# Designing a minibinder against a transposase zinc finger

The target is the zinc finger of transposase IS204/IS1001/IS1096/IS1165, from Bacillota.

Target sequence: MDYIRTDADGQLTLTQSTEFLMIPSCLFGFVNESTSTGLSVSGRTVIRFCGSLRTENENPVCGRCGAKMHVNNHPGITLRHLPFGSYLSNVSLTRNQYVCPGCGNTRMQYISFKAPGHMITTELHQYTCDLLACGTYTNKEVAELTGLGKNVIKAIDKERLQELYTTPDGKLTRPEKHAKFLGIDEFKLHNGHRYATHIIDMETGHIL

Starting binder: MTKEEIVKELEELVEKQPIPYRPFLGNMLHKLREAETKEEMILVLEVYIGFMEPGMKEVMEAAERILKELEEELRQ

The predicted pose of the binder on its target:
Amino acid sequence: MDYIRTDADGQLTLTQSTEFLMIPSCLFGFVNESTSTGLSVSGRTVIRFCGSLRTENENPVCGRCGAKMHVNNHPGITLRHLPFGSYLSNVSLTRNQYVCPGCGNTRMQYISFKAPGHMITTELHQYTCDLLACGTYTNKEVAELTGLGKNVIKAIDKERLQELYTTPDGKLTRPEKHAKFLGIDEFKLHNGHRYATHIIDMETGHIL
Amino acid sequence: MTKEEIVKELEELVEKQPIPYRPFLGNMLHKLREAETKEEMILVLEVYIGFMEPGMKEVMEAAERILKELEEELRQ
Repeated sequence: MDYIRTDADGQLTLTQSTEFLMIPSCLFGFVNESTSTGLSVSGRTVIRFCGSLRTENENPVCGRCGAKMHVNNHPGITLRHLPFGSYLSNVSLTRNQYVCPGCGNTRMQYISFKAPGHMITTELHQYTCDLLACGTYTNKEVAELTGLGKNVIKAIDKERLQELYTTPDGKLTRPEKHAKFLGIDEFKLHNGHRYATHIIDMETGHIL
Repeated sequence: MTKEEIVKELEELVEKQPIPYRPFLGNMLHKLREAETKEEMILVLEVYIGFMEPGMKEVMEAAERILKELEEELRQ
């Protein structure tokens, strides 16, 4: 019945019989080794999952010269992950840094669940994008829901909008059949049709 | 009830929930999909029901009904 315990410091902790139910199943290759709790600066409980990555490639090869690479270091990394009810969460792990003995080139072990350019999981990145795309939440509310700082949310939103309106080669795309003459305020009124007209409506010459 | 039926029913209810409930309820669905026995599904439902917020009432009621049905099936 008791799935959470309060420790001697008043911190919440999962019982061993139930912690496996809260370990994120979407973190491919992650092996949880310990789970703890703490508090954020705002007083929310943070669940901390600490572990390692399974080795996917035991024989990494240098992309420059083809030599077998060696493990040079095991730096730590912490990623913010999805909230669990009212709790925030993060994942801390070590990962291999590989070095080429021939040319000195280095590379880091791949983490399939890390969002590019952010210290967050891909799942938290997608959740943040969904909140932003929905249009009913302010950036402050998104920050409270995700536990992310305002600058990270602004960066994610900017990147999200750029991806919607650029081709892989960086050129702006013409809006499709759902493009409308829209102001910024109308950006959040369309169900999944999130074209910013001041960015897209280049054919008319309007910034709307 | 089969796992596929349980997951489909709960999935449909979760899709109607506000986005802020998605991480918690989505993880419940993942754990149900990974479960291999009725006993494991019962444990998942018991734990997640215990953490549900009042705004999740529709999902909670369905999960509680499914939990009862699974428990009855084990007794038979």

Every structure here is computed rather than measured, as is every verdict on whether a change helps, harms or preserves binding.

## Around the target's L21 and S25

We begin with L25→G+K31→H, and predicted affinity is neither gained nor lost. Both positions sit in the binder's helix 2, where residue 25 has no steady contact in either form. K31 lies against target L21 and hydrogen-bonds to the backbone of target F20 and I23. With the pose shifted, histidine still touches L21 and bonds to that residue's backbone instead. One donor apparently stands in for another, and the starting binder remains our working design.

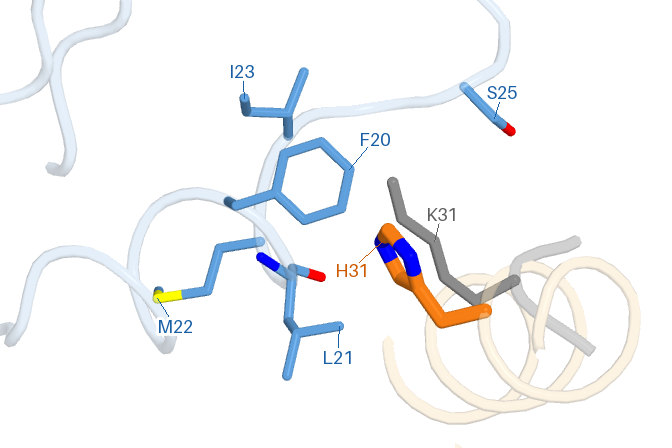
K31→H beside target F20, L21, M22, I23 and S25, with the old side chain gray, the new one orange and the target's residues blue. These views use one predicted model apiece and draw its polar contacts as dashes; the text follows the consensus of the predictions, so the two can differ.

Next, the E34→Q form of the binder is predicted to grip the target about as tightly. This helix 2 residue only grazes target S25, before and after, although the pose moves. Removing a charge at the fringe of the interface seems to matter little, so we keep E34.

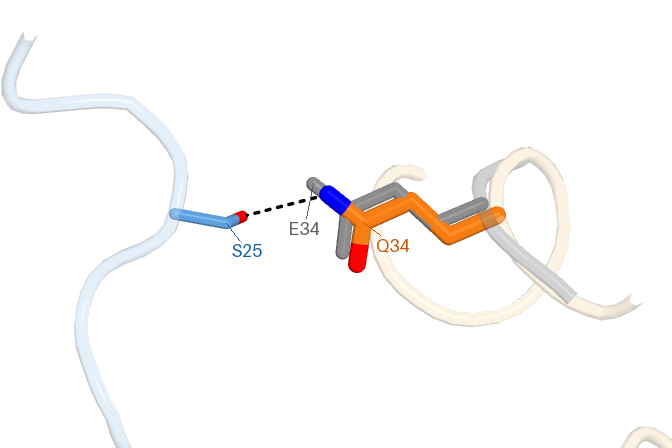
E34→Q with target S25.

Under L43→F, modelled binding is preserved. In the binder's helix 3, leucine rests on target L21, whereas the larger ring reaches target S17 and F20. Binder N27 also picks up a hydrogen bond to the target's L21 backbone. This looks like an even exchange of contacts, and the working design stays as it is.

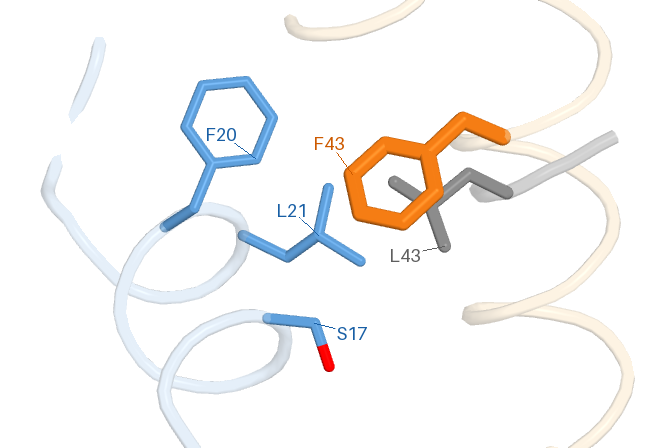
L43→F with target S17, F20 and L21.

## Helix 3 and the neighboring loop

Now take F51→L+E53→M, which the model says strengthens the interface. In helix 3, F51 sits against target Y3, I4, F84 and Y87. Leucine keeps all but Y87 and adds target I207. In the binder's loop, E53 only brushes target G85 and S86, while methionine settles against target H198, I199 and M202. Binder H30 also comes to rest on target S25.

Replacing a charge with a flexible, nonpolar side chain plausibly suits this largely hydrophobic surface, but we cannot divide the credit between the mutations. Both enter the working design.

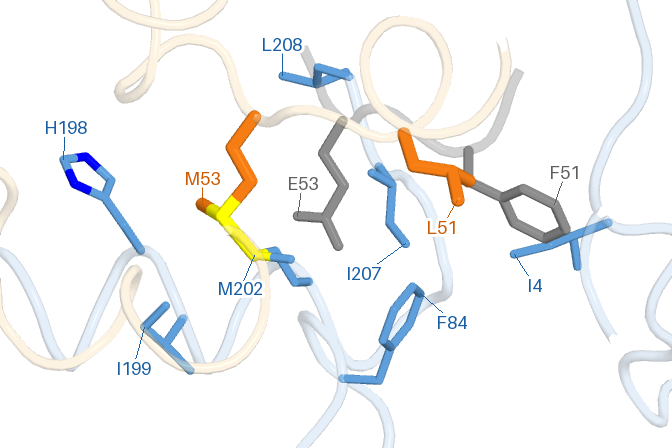
F51→L+E53→M with target I4, F84, H198, I199, M202, I207 and L208.

The N27→Q+K31→H+M41→L+G50→A variant is predicted to bind more strongly than the working design. In helix 2, N27 leans on target F84, but the longer glutamine hydrogen-bonds to the backbone of target L21, M22 and I23. H31 gives up the lysine's bonds to target I23 and S25 for one to the L21 backbone. In helix 3, residue 41 makes no steady contact either way, and residue 50 stays marginal, though alanine generally favors a helix more than glycine does.

The pose shifts too. Binder M53 now lies on target G85, and binder E46 bonds to target Y3 through its side chain instead of its backbone. Binder P23 loses target P83, and binder E34 loses a bond to target S25. Glutamine's reach to the backbone is an attractive explanation, but it is never tested alone. We carry all four mutations forward.

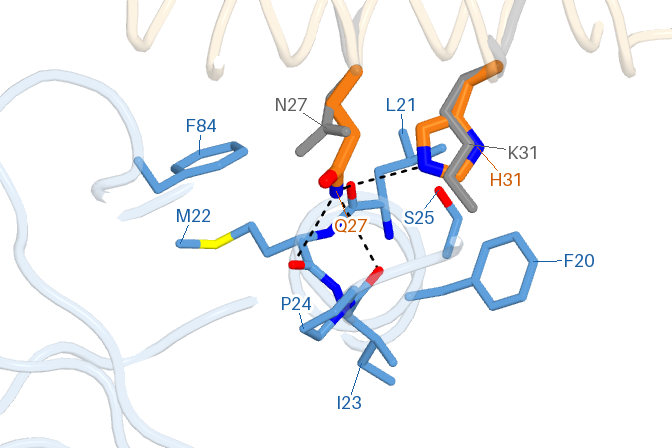
N27→Q+K31→H with target F20, L21, M22, I23, P24, S25 and F84, the old binder laid onto the new pose.

## The helix 2 prolines and the face of helix 3

With P23→N+F24→A+L43→Q+E46→V, much of the predicted affinity is lost. The model cannot place this binder reliably, so we can only ask what the old residues were doing. In helix 2, P23 lies against target L82 and Y127, and F24 covers target F84 and G85. In helix 3, L43 touches target S17, and E46 bonds to target Y3. The mutations shrink or polarize nonpolar contacts and remove a hydrogen-bonding side chain, any of which could be costly. We leave them behind.

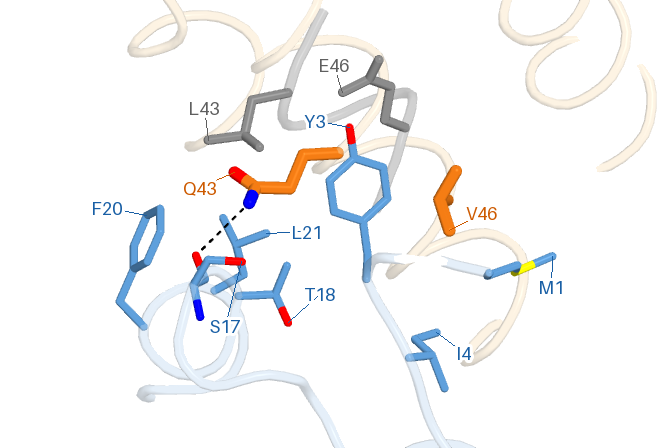
L43→Q+E46→V with target M1, Y3, I4, S17, T18, F20 and L21.

The E11→A+P20→R+R33→K+L51→F form is expected to hold the target about as tightly as the working design. Binder positions 11 and 33, in helices 1 and 2, make no steady contact. P20, in helix 2, rests on target L131, Y137 and L145. Arginine loses L131 but hydrogen-bonds to Y137 and, through its backbone, to target Y127. At binder position 51, phenylalanine adds target T18, M22 and Y87 to the leucine's I4 and F84.

But as the pose shifts, binder I19 leaves target Y127 and L131, and binder Q27 loses its bond to target I23. Gains and losses seem to cancel, and the working design is unchanged.

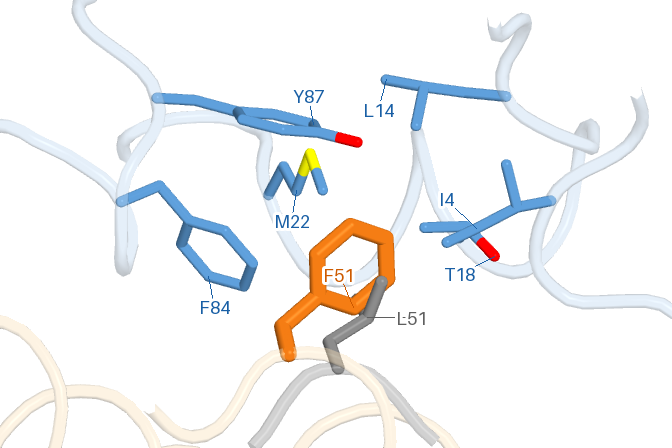
L51→F with target I4, L14, T18, M22, F84 and Y87.

Under P23→N+V44→L, predicted binding is severely impaired, and no trustworthy pose emerges. V44, in helix 3, only skims target L21 here, while P23 fits against target L82 and Y127. A polar, more flexible asparagine may be a poor substitute for the proline ring. This is its second appearance in a large drop, although the bulkier leucine could contribute. We keep neither mutation.

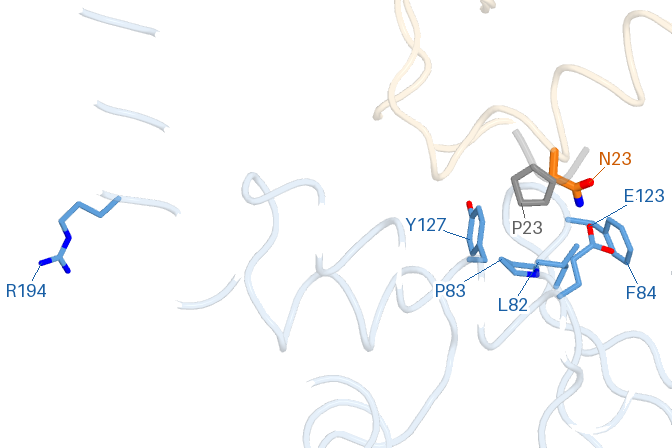
P23→N with target L82, P83, F84, E123, Y127 and R194.

Turning to Q27→G+L43→F+E46→D+L51→Y, the model says the interface weakens greatly. Glycine has no side chain to make Q27's bonds to the target backbone, and the shorter aspartate no longer holds target Y3. In a shifted pose, F43 moves from target S17 to I4, L12, T13 and L14. Y51 leaves target I4 and F84 and only grazes the region from M202 to I207. Binder V47 loses target T18, and binder M53 loses target G85.

L43→F was tolerated alone in the starting binder, so suspicion falls more on the other mutations. The set is discarded.

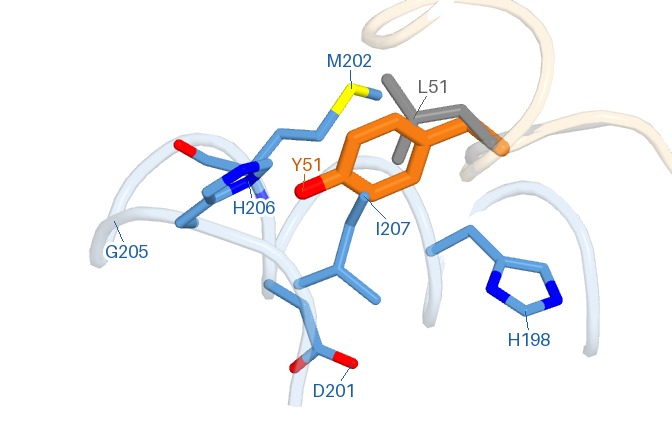
L51→Y with target H198, D201, M202, G205, H206 and I207, the old binder laid onto the new pose.

## Helix 2 and its surroundings

The L25→F variant is expected to bind more strongly than the working design. Yet neither side chain at this helix 2 position touches the target steadily, so the contacts do not explain the gain. An effect within the binder itself is possible, but that is a guess. F25 joins the working design.

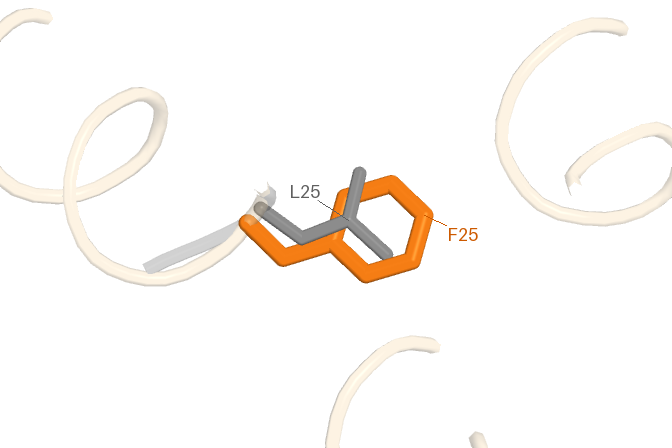
L25→F, with the old binder laid onto the new pose and no target residue close enough to be drawn.

As a result of H31→L, predicted affinity falls sharply. Leucine still touches target L21, but its side chain cannot make histidine's hydrogen bond to that backbone. Nearby, binder Q27 loses its bond to target M22, binder L43 loses target S17, and binder V44 loses target L21. Since lysine and histidine both serve here, we can infer that the position needs a hydrogen-bond donor. H31 stays.

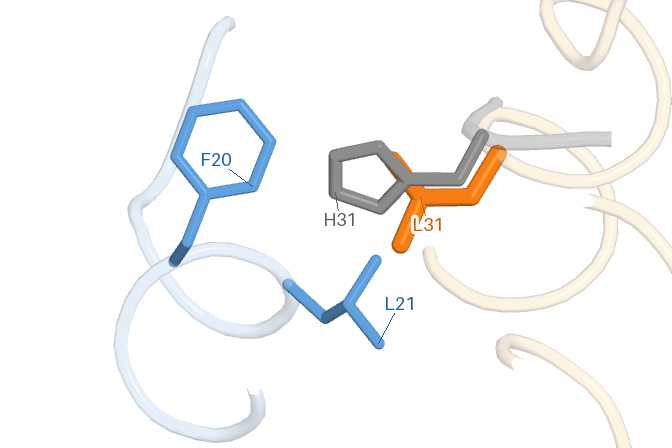
H31→L with target F20 and L21.

The E15→R+P23→N+L43→V+V47→H form is predicted to grip far less tightly, and the model finds no dependable placement for it. E15, in helix 1, has no steady contact to lose. Valine shortens the side chain that meets target S17, and histidine puts a larger, polar ring where V47 nestles among target Y3, T18 and L21. That could be disruptive, but P23→N is present again, so we cannot assign the blame. Nothing is carried forward.

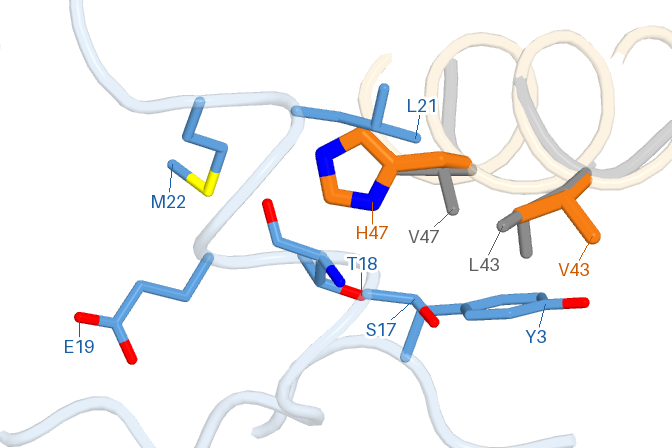
V47→H+L43→V with target Y3, S17, T18, E19, L21 and M22, the variant laid onto the earlier design's pose.

Under F24→H, modelled binding is badly impaired. Phenylalanine lies snugly over target F84 and G85, which histidine hardly reaches. A smaller, more polar ring probably covers this patch poorly, and here the mutation acts alone. We retain F24.

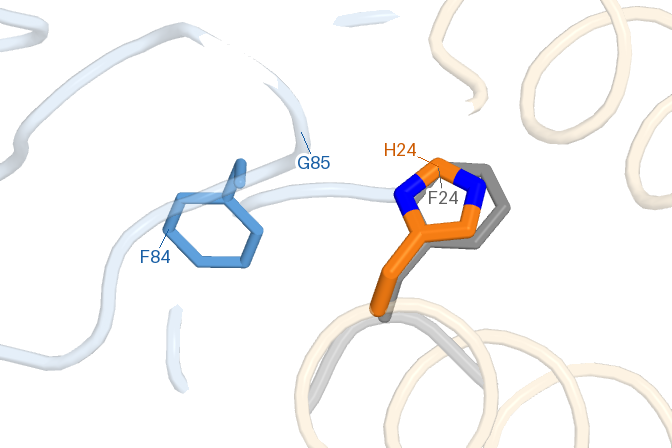
F24→H with target F84 and G85.

For E15→D+F24→E+H30→L+L51→Y, the model indicates a much weaker interface and offers no reliable pose. Binder E15 makes no steady contact, but H30 rests on target S25, F24 on target F84 and G85, and L51 on target I4, M22 and F84. A charge at position 24 and a hydroxyl at 51 would both face largely nonpolar surfaces, so either might be responsible. The working design stands.

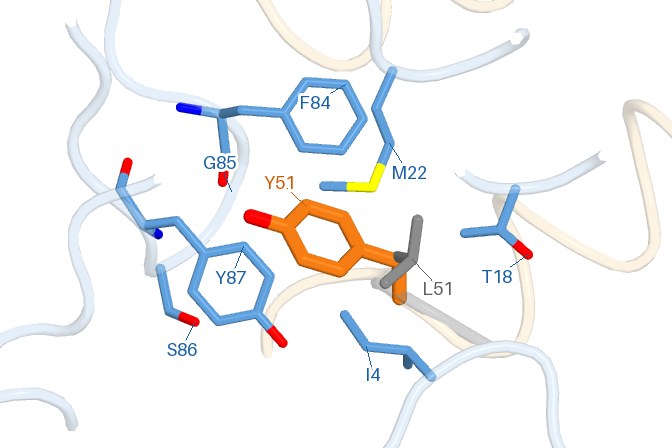
L51→Y with target I4, T18, M22, F84, G85, S86 and Y87, the variant laid onto the earlier design's pose.

The F24→Y variant is expected to bind far more weakly than the working design. Tyrosine still lies on target F84 and G85, so the contacts alone do not account for the drop. Perhaps the added hydroxyl is hard to accommodate, which would fit the poor showing of histidine. Phenylalanine stays.

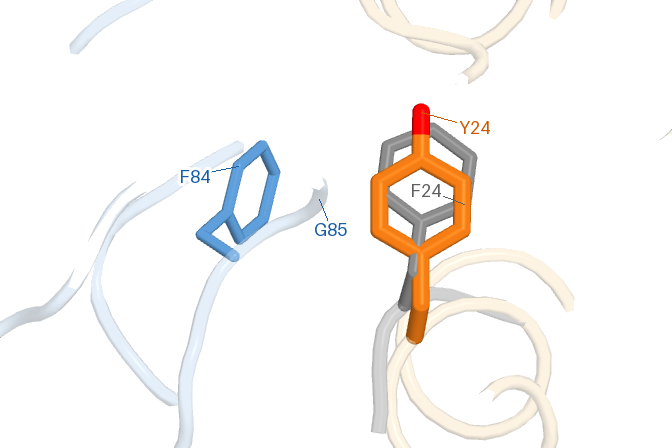
F24→Y with target F84 and G85.

## What the target wants from a binder

The best design overall carries L25→F+N27→Q+K31→H+M41→L+G50→A+F51→L+E53→M. It is predicted to bind far better than the starting binder, and its interface is modelled with confidence.

Final binder: MTKEEIVKELEELVEKQPIPYRPFFGQMLHHLREAETKEELILVLEVYIALMMPGMKEVMEAAERILKELEEELRQ

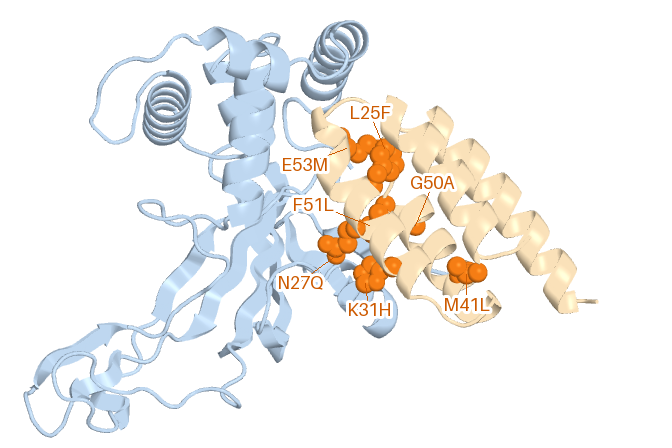
The whole final complex, with the target pale blue, the binder pale orange and the side chains that differ from the start shown as orange spheres.

The predictions favor nonpolar residues at binder positions 19, 20, 23 and 24. I19 and P20 cover the target surface around Y127, L131, Y137 and L145, although arginine at 20 is tolerated in one combination. P23 meets target L82 and Y127, and F24 meets target F84 and G85.

Along the target's backbone from L21 to I23, they favor hydrogen-bond donors: binder Q27, H31 and Y48. In helix 3, they favor nonpolar L43, V44, V47 and L51 against target residues including I4, T18, L21 and F84, with phenylalanine tolerated at 43 or 51. Binder E46 bonds to target Y3, and binder M53 lies over target G85 and S86. F25 is favored too, for reasons the contacts do not reveal.

The clearest things to avoid are histidine or tyrosine at binder position 24 and leucine at 31, each predicted to be very costly alone. Asparagine at 23 and tyrosine at 51 also deserve caution, since every variant carrying them fares far worse, though always in company with other mutations.